Design review of a minibinder against a Corynebacterium DUF4192 protein

The target is a DUF4192 family protein from Corynebacterium, possibly a single domain of it. Its site is a mostly helical surface of nonpolar side chains flanked by charged ones. All structures and binding effects described here are computed, and none is measured.

Target sequence: MTTELAKGYEHYLDRIARGEVTTTKFDQPALEQLAEYVAHTECRDLFFDRTPNKLEGQAWETIASQADSAHVRANAWCLAAFHTTEHKTIPHYIAMAQRAVPDHSLANMMSRIYEIATPYGFAHALARGGRSARELFEGRGFVLGLPTVTS

The starting binder, 89 residues long: SSEAEEEFADLLANYLRGKDKEKYKEKLREFLEKYFPEKRGEKYVEKVFEIIEELAKEYGREIAYYFVKDLLFGGGFSKKKGDFEELLE

The predicted pose of the binder on its target:
Amino acid sequence: MTTELAKGYEHYLDRIARGEVTTTKFDQPALEQLAEYVAHTECRDLFFDRTPNKLEGQAWETIASQADSAHVRANAWCLAAFHTTEHKTIPHYIAMAQRAVPDHSLANMMSRIYEIATPYGFAHALARGGRSARELFEGRGFVLGLPTVTS
Amino acid sequence: SSEAEEEFADLLANYLRGKDKEKYKEKLREFLEKYFPEKRGEKYVEKVFEIIEELAKEYGREIAYYFVKDLLFGGGFSKKKGDFEELLE
Repeated sequence: MTTELAKGYEHYLDRIARGEVTTTKFDQPALEQLAEYVAHTECRDLFFDRTPNKLEGQAWETIASQADSAHVRANAWCLAAFHTTEHKTIPHYIAMAQRAVPDHSLANMMSRIYEIATPYGFAHALARGGRSARELFEGRGFVLGLPTVTS
Repeated sequence: SSEAEEEFADLLANYLRGKDKEKYKEKLREFLEKYFPEKRGEKYVEKVFEIIEELAKEYGREIAYYFVKDLLFGGGFSKKKGDFEELLE
């Protein structure tokens, strides 16, 4: 996945967050493509470099309930947990991820940090993690599965 | 408040630096007990230290510093850059 391709899907997520695209009218091929990207840890982590948003969280819930891959479902549940504006619902989404993949490392880490996080701190810390992943990814000049175009 | 967050950030950085670690561990414990009194009896302070050490071991001290500060204070007041490195020097 190239940096330009990743930016294209972030634009699509922005449209979802603004209410321009709804879950009942989702472009099914686009949802399937998002599901494929979230299967990769590096892409998954980039999706945390965002502001929590209820509509965006609903999109991840939709992917989590539809995907065939248990790993994709678990990753999508973690992103739903990040996007929920209801702090007390976070354990439900984490539990759904752990039910899909019992030893899911991200879900386990999220369960641990939830134990100490303040309501605003949980999502903010995860968003910093996503920003750190993006900075590392871009600083290395690598793109997923494709060579860089810079030279 | 920004004052409480700044105090926590200073104590956490000194604890992670490792010099006088037991002194700063005790100061951090006192801070957490004072600032989060509603967590008394829930082993909250123990969990905070466990998570600090787990993150520092897996991701390094700098990442643990910023992540834990955000977990507790939502990324409030801090210096723009180099806060952890400045405290190490």

Initially, the binder's third and fourth helices form the interface. Its Y44, V48, I51, L71 and L72 gather around target I116, and its F67 lies against target I113, A125 and L126. Binder E50 and E54 form salt bridges with target R112, as binder D70 does with target R128.

With I to F at position 63, binding probably improves. The isoleucine, in the fourth helix, has no stable target contact, whereas the phenylalanine reaches target G129, S132, L144 and P147. The binder repositions and loses the salt bridge from its E50, but the newly covered surface appears to outweigh that. This variant becomes the running best.

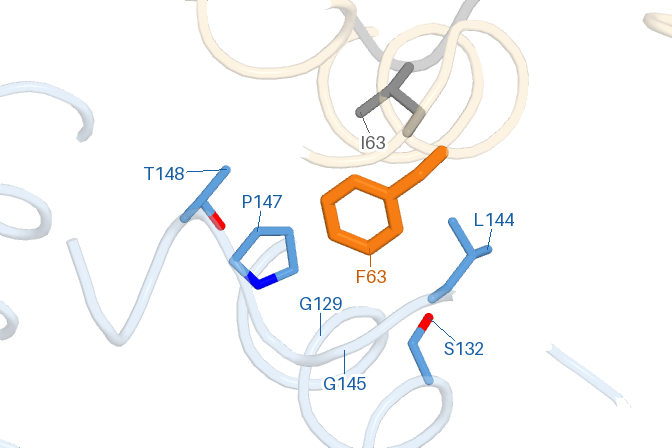
I to F at position 63 near target G129, S132, L144 and P147, with the old side chain gray, the new one orange and the target blue. Dashes in these pictures mark polar contacts in a single prediction; the discussion ignores those that don't recur across predictions.

The variant carrying E to F at position 54, Y to H at 66 and L to V at 71 is predicted to fall far short of the running best. No reliable binding arrangement emerges. The substitutions remove the acid paired with target R112, shrink the ring against R128 and shorten a leucine touching I113, I116, A117 and A125. Any of these could contribute.

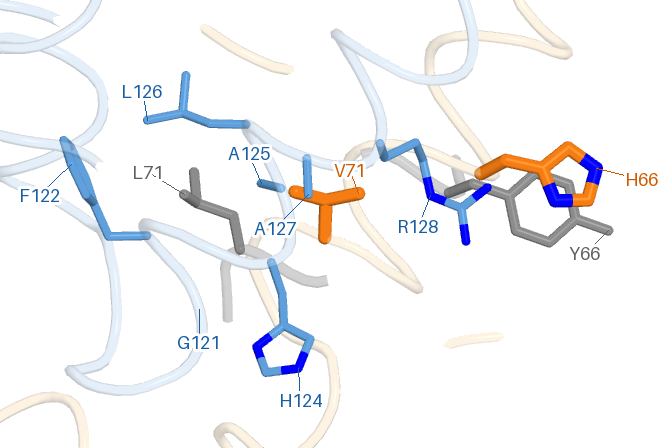
L to V at 71 and Y to H at 66, laid onto the earlier design's pose near target H124, A125 and R128.

E to L at position 5, F to M at 67 and D to F at 70 together leave binding probably indistinguishable from the running best. Binder M67 keeps target A125 but loses I113, while F70 trades the salt bridge to target R128 for contact through its ring, which may partly compensate. Position 5 stays off the interface. None is carried forward.

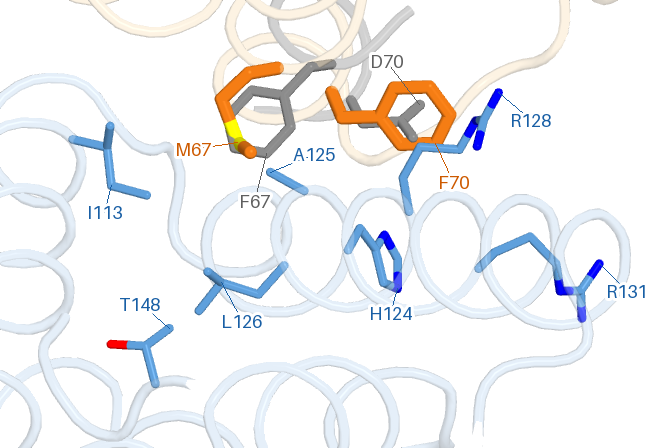
D to F at 70 and F to M at 67 near target I113, H124, A125 and R128.

With L to A at position 55, predicted binding goes down. Neither side chain holds a target contact here, so the contacts do not explain the loss. The leucine may brace the third helix within the binder, and it is retained.

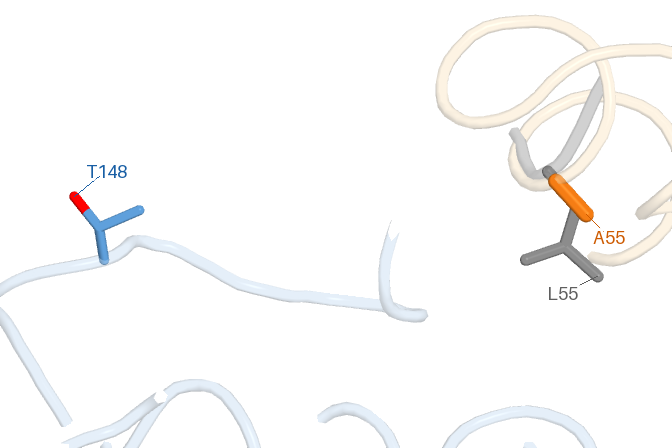
L to A at 55 near target T148.

Once I to V at position 51 is made, the modelled interaction is preserved. The valine keeps the isoleucine's contacts with target R112 and I116 and adds I113. A smaller branched side chain seems sufficient, but with no advantage it is not adopted.

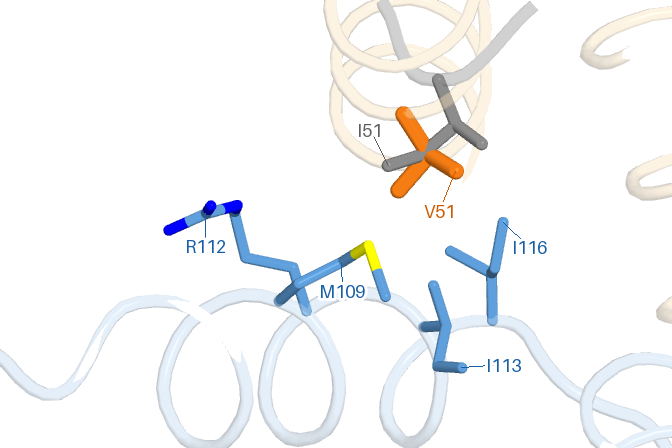
I to V at 51 near target R112, I113 and I116.

For the variant with I to Q at position 51, binding probably persists unchanged. Glutamine keeps target I116 and loses R112. Tolerance of a polar side chain suggests that this position is partly exposed. The isoleucine stays.

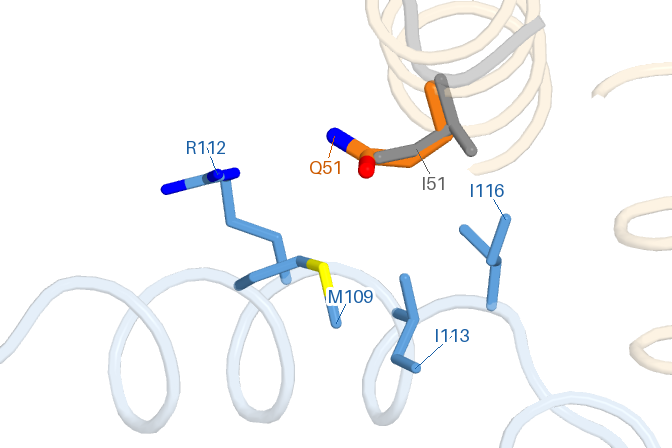
I to Q at 51 near target R112, I113 and I116.

Carrying V to T at position 48, F to M at 63 and Y to W at 66, the binder is predicted to underperform the running best. T48 still meets target I116 and W66 still meets R128, but M63 exchanges the phenylalanine's whole patch for target F142. Losing that ring is a plausible cause, though so is a hydroxyl beside nonpolar I116.

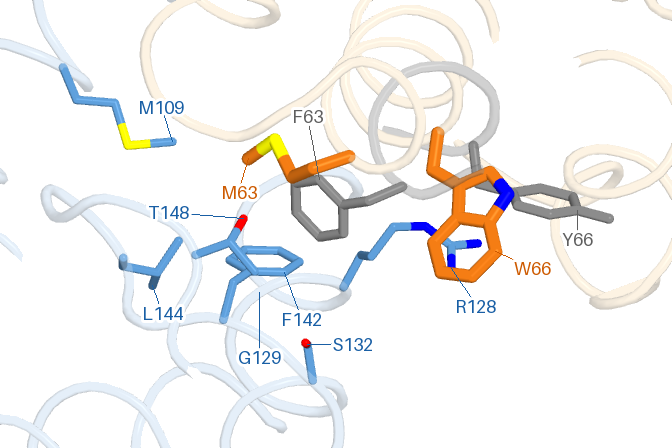
F to M at 63 and Y to W at 66 near target R128, S132, F142 and L144.

L to G at position 72 makes binding probably far looser, with no dependable model of the complex. The leucine's contact is a backbone hydrogen bond to target T118, which glycine could in principle also make. Removing the side chain and freeing the backbone may unsettle this end of the fourth helix.

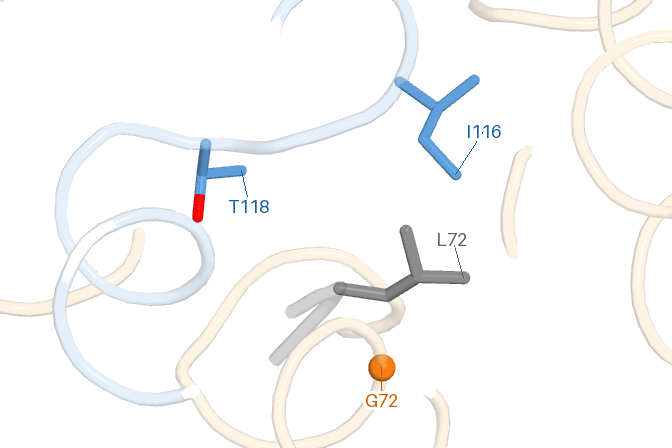
L to G at 72 near target I116 and T118.

With N to E at position 14, E to D at 54 and Y to R at 59, predicted binding stays put. The shorter acid still pairs with target R112, and position 59 exchanges ring contact with target P147 for a hydrogen bond to S132. Position 14 touches no target residue. The running best stands.

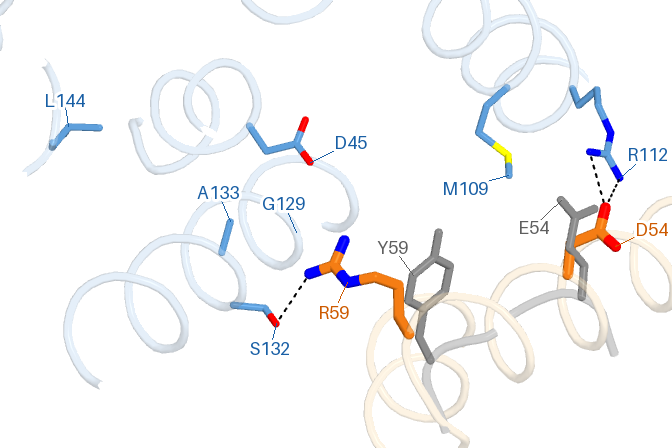
Y to R at 59 and E to D at 54 near target R112 and S132.

Once K to R at position 43, E to R at 62 and F to M at 67 are made, the modelled interaction is strengthened. R43 stays clear of the target, R62 newly grazes target V143 and L144, and M67 keeps I113 and A125. The binder resettles: its E50 regains target R112, its L55 meets I113, its Y66 meets L144, and its F63 now lies against M109, G145 and P147. The gain may come from this overall fit, and no substitution can be credited alone. All three are carried forward.

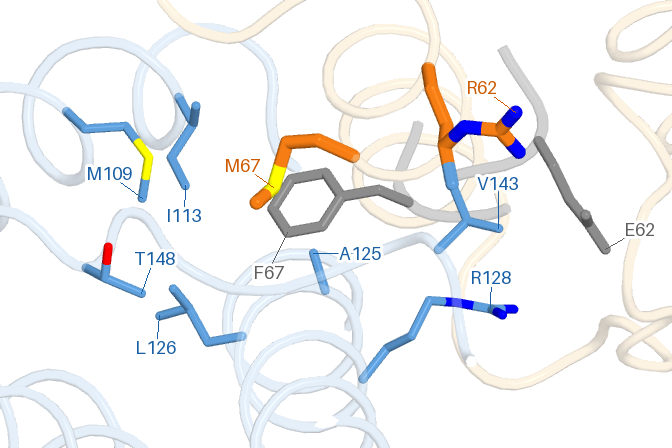
F to M at 67 and E to R at 62 near target I113, A125 and V143.

With A to P at position 64, binding probably deteriorates sharply. Neither residue contacts the target, but proline lacks a backbone NH and likely distorts the fourth helix. Consistent with that, binder L55 and M67 lose target I113, and binder Y66 loses L144.

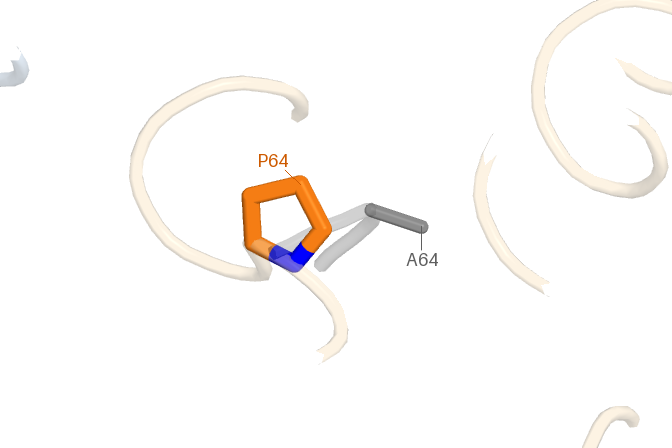
A to P at 64, with no target residue close enough to draw.

The binder carrying G to N at position 60 is predicted to match the running best. This loop position has no lasting target contact either way, and asparagine can adopt many turn conformations that suit glycine. The substitution is not kept.

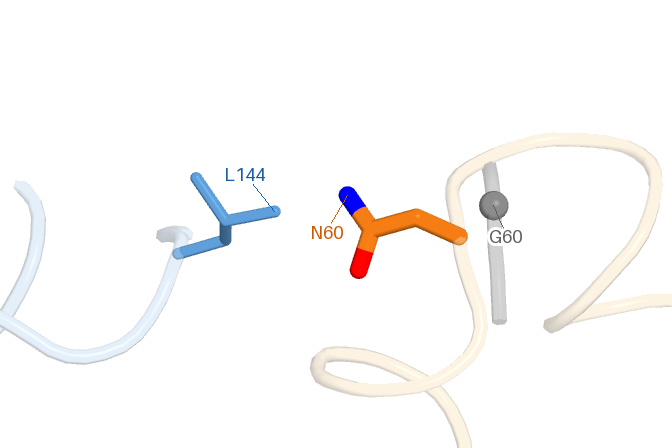
G to N at 60 near target L144.

I to Y at position 51, F to L at 63 and K to Y at 79 give a variant that is probably far looser, with no credible placement on the target. Tyrosine may be too bulky beside target R112 and I116, and leucine may cover M109, G145 and P147 poorly. Loop position 79 has no target contact to lose. The effects cannot be separated.

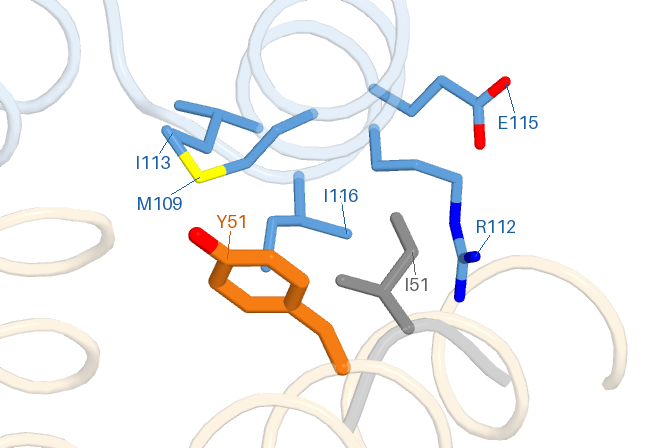
I to Y at 51 near target R112, I113 and I116.

With G to N at position 60, Y to M at 65 and D to F at 70, predicted binding drops steeply, and the complex cannot be modelled with confidence. N60 is tolerated alone, which points toward the other two or their combination. Binder Y65 may support the fold, having no target contact, while F70 removes the charge paired with target R128.

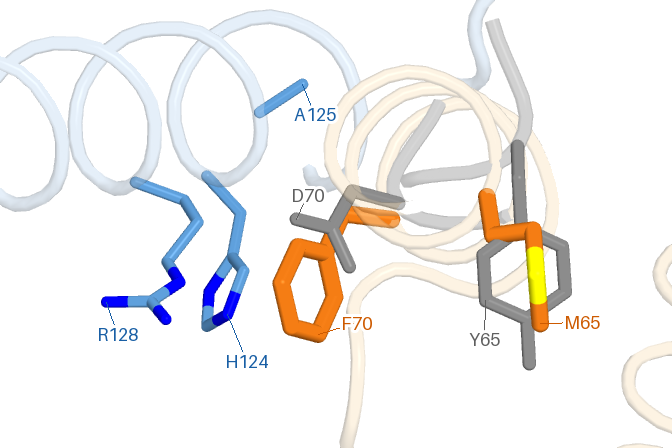
D to F at 70 and Y to M at 65 near target H124, A125 and R128.

Once D to K at position 10, D to F at 70 and G to V at 76 are made, the modelled interaction is severely undermined. F70 touches target A125 and R128 but gives up H124 and the salt bridge. The other two make no target contact, though valine could strain the loop at 76. Since F70 also appears in an earlier neutral variant, any cost it carries seems to depend on context.

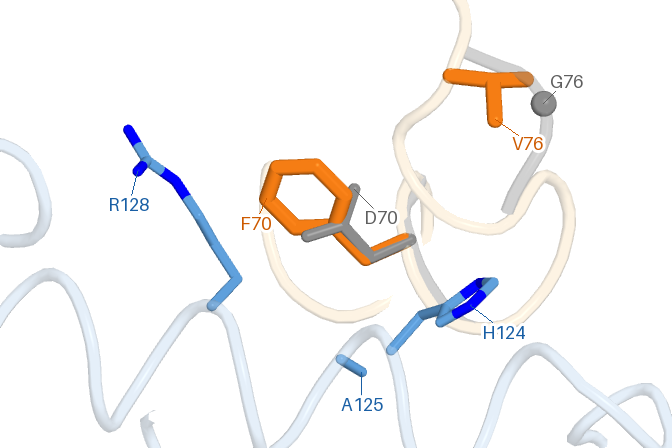
D to F at 70 and G to V at 76 near target H124, A125 and R128.

With E to K at position 6, K to E at 81 and L to F at 88, binding probably remains unchanged. The binder moves on the target, but none of these positions engages it before or after, which may explain the tolerance. None is adopted.

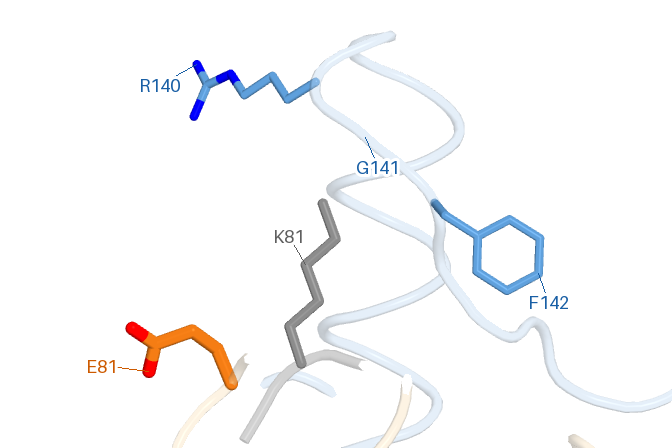
K to E at 81 near target R140, G141 and F142.

Carrying F to H at position 63, the binder is predicted to bind far less well than the running best. Histidine leaves target M109, G145 and P147 for R128, R131 and S132, and hydrogen bonds to E135. Binder Y44 loses its hydrogen bond to the target I116 backbone, and Y66 loses target L144. The polar ring apparently favors polar neighbors at the expense of the wider interface.

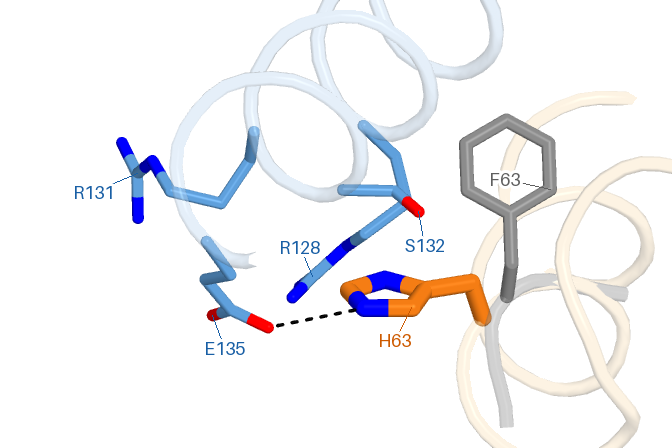
F to H at 63 near target R128, R131, S132 and E135, with the old binder laid onto the new pose.

Y to H at position 66, L to Q at 72 and K to S at 81 make binding probably looser. H66 leaves target L144 for R128, and Q72 replaces nonpolar contact with target I116 by a hydrogen bond to its backbone. Position 81 remains uninvolved. Lost hydrophobic contact at 66, 72 or both may explain the decline.

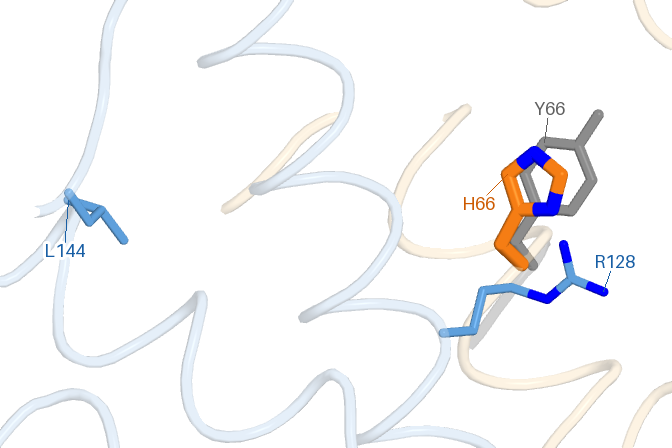
Y to H at 66 near target R128 and L144.

The best design overall carries I to F at 63, K to R at 43, E to R at 62 and F to M at 67. It is predicted to bind better than the start, with a confidently modelled interface.

Final sequence: SSEAEEEFADLLANYLRGKDKEKYKEKLREFLEKYFPEKRGERYVEKVFEIIEELAKEYGRRFAYYMVKDLLFGGGFSKKKGDFEELLE

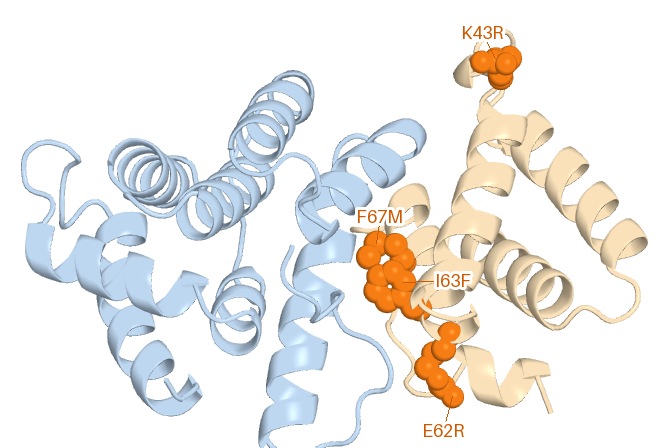
The whole final complex, with the target pale blue, the binder pale orange and side chains that differ from the start as orange spheres.

For this target, the predictions favor a binder that covers the nonpolar surface around I113, I116 and A125 and extends to M109 and the L144 to P147 loop. The clearest preference is phenylalanine at binder position 63, where isoleucine and histidine each do worse, and methionine and leucine appear only in poorer variants. The favored core keeps Y44, V48, L71 and L72 around target I116, L55 and M67 against I113, and Y66 against L144, with the L71 backbone hydrogen bonded to T118. Binder position 51 accepts isoleucine, valine or glutamine.

At the edges, the favored design places acids at binder positions 50 and 54 opposite target R112, and at 70 opposite R128, although their individual value is untested. The predictions argue against proline at 64, glycine at 72, alanine at 55 and a polar ring at 63. Even a residue that makes no target contact may be holding the binding helices in place.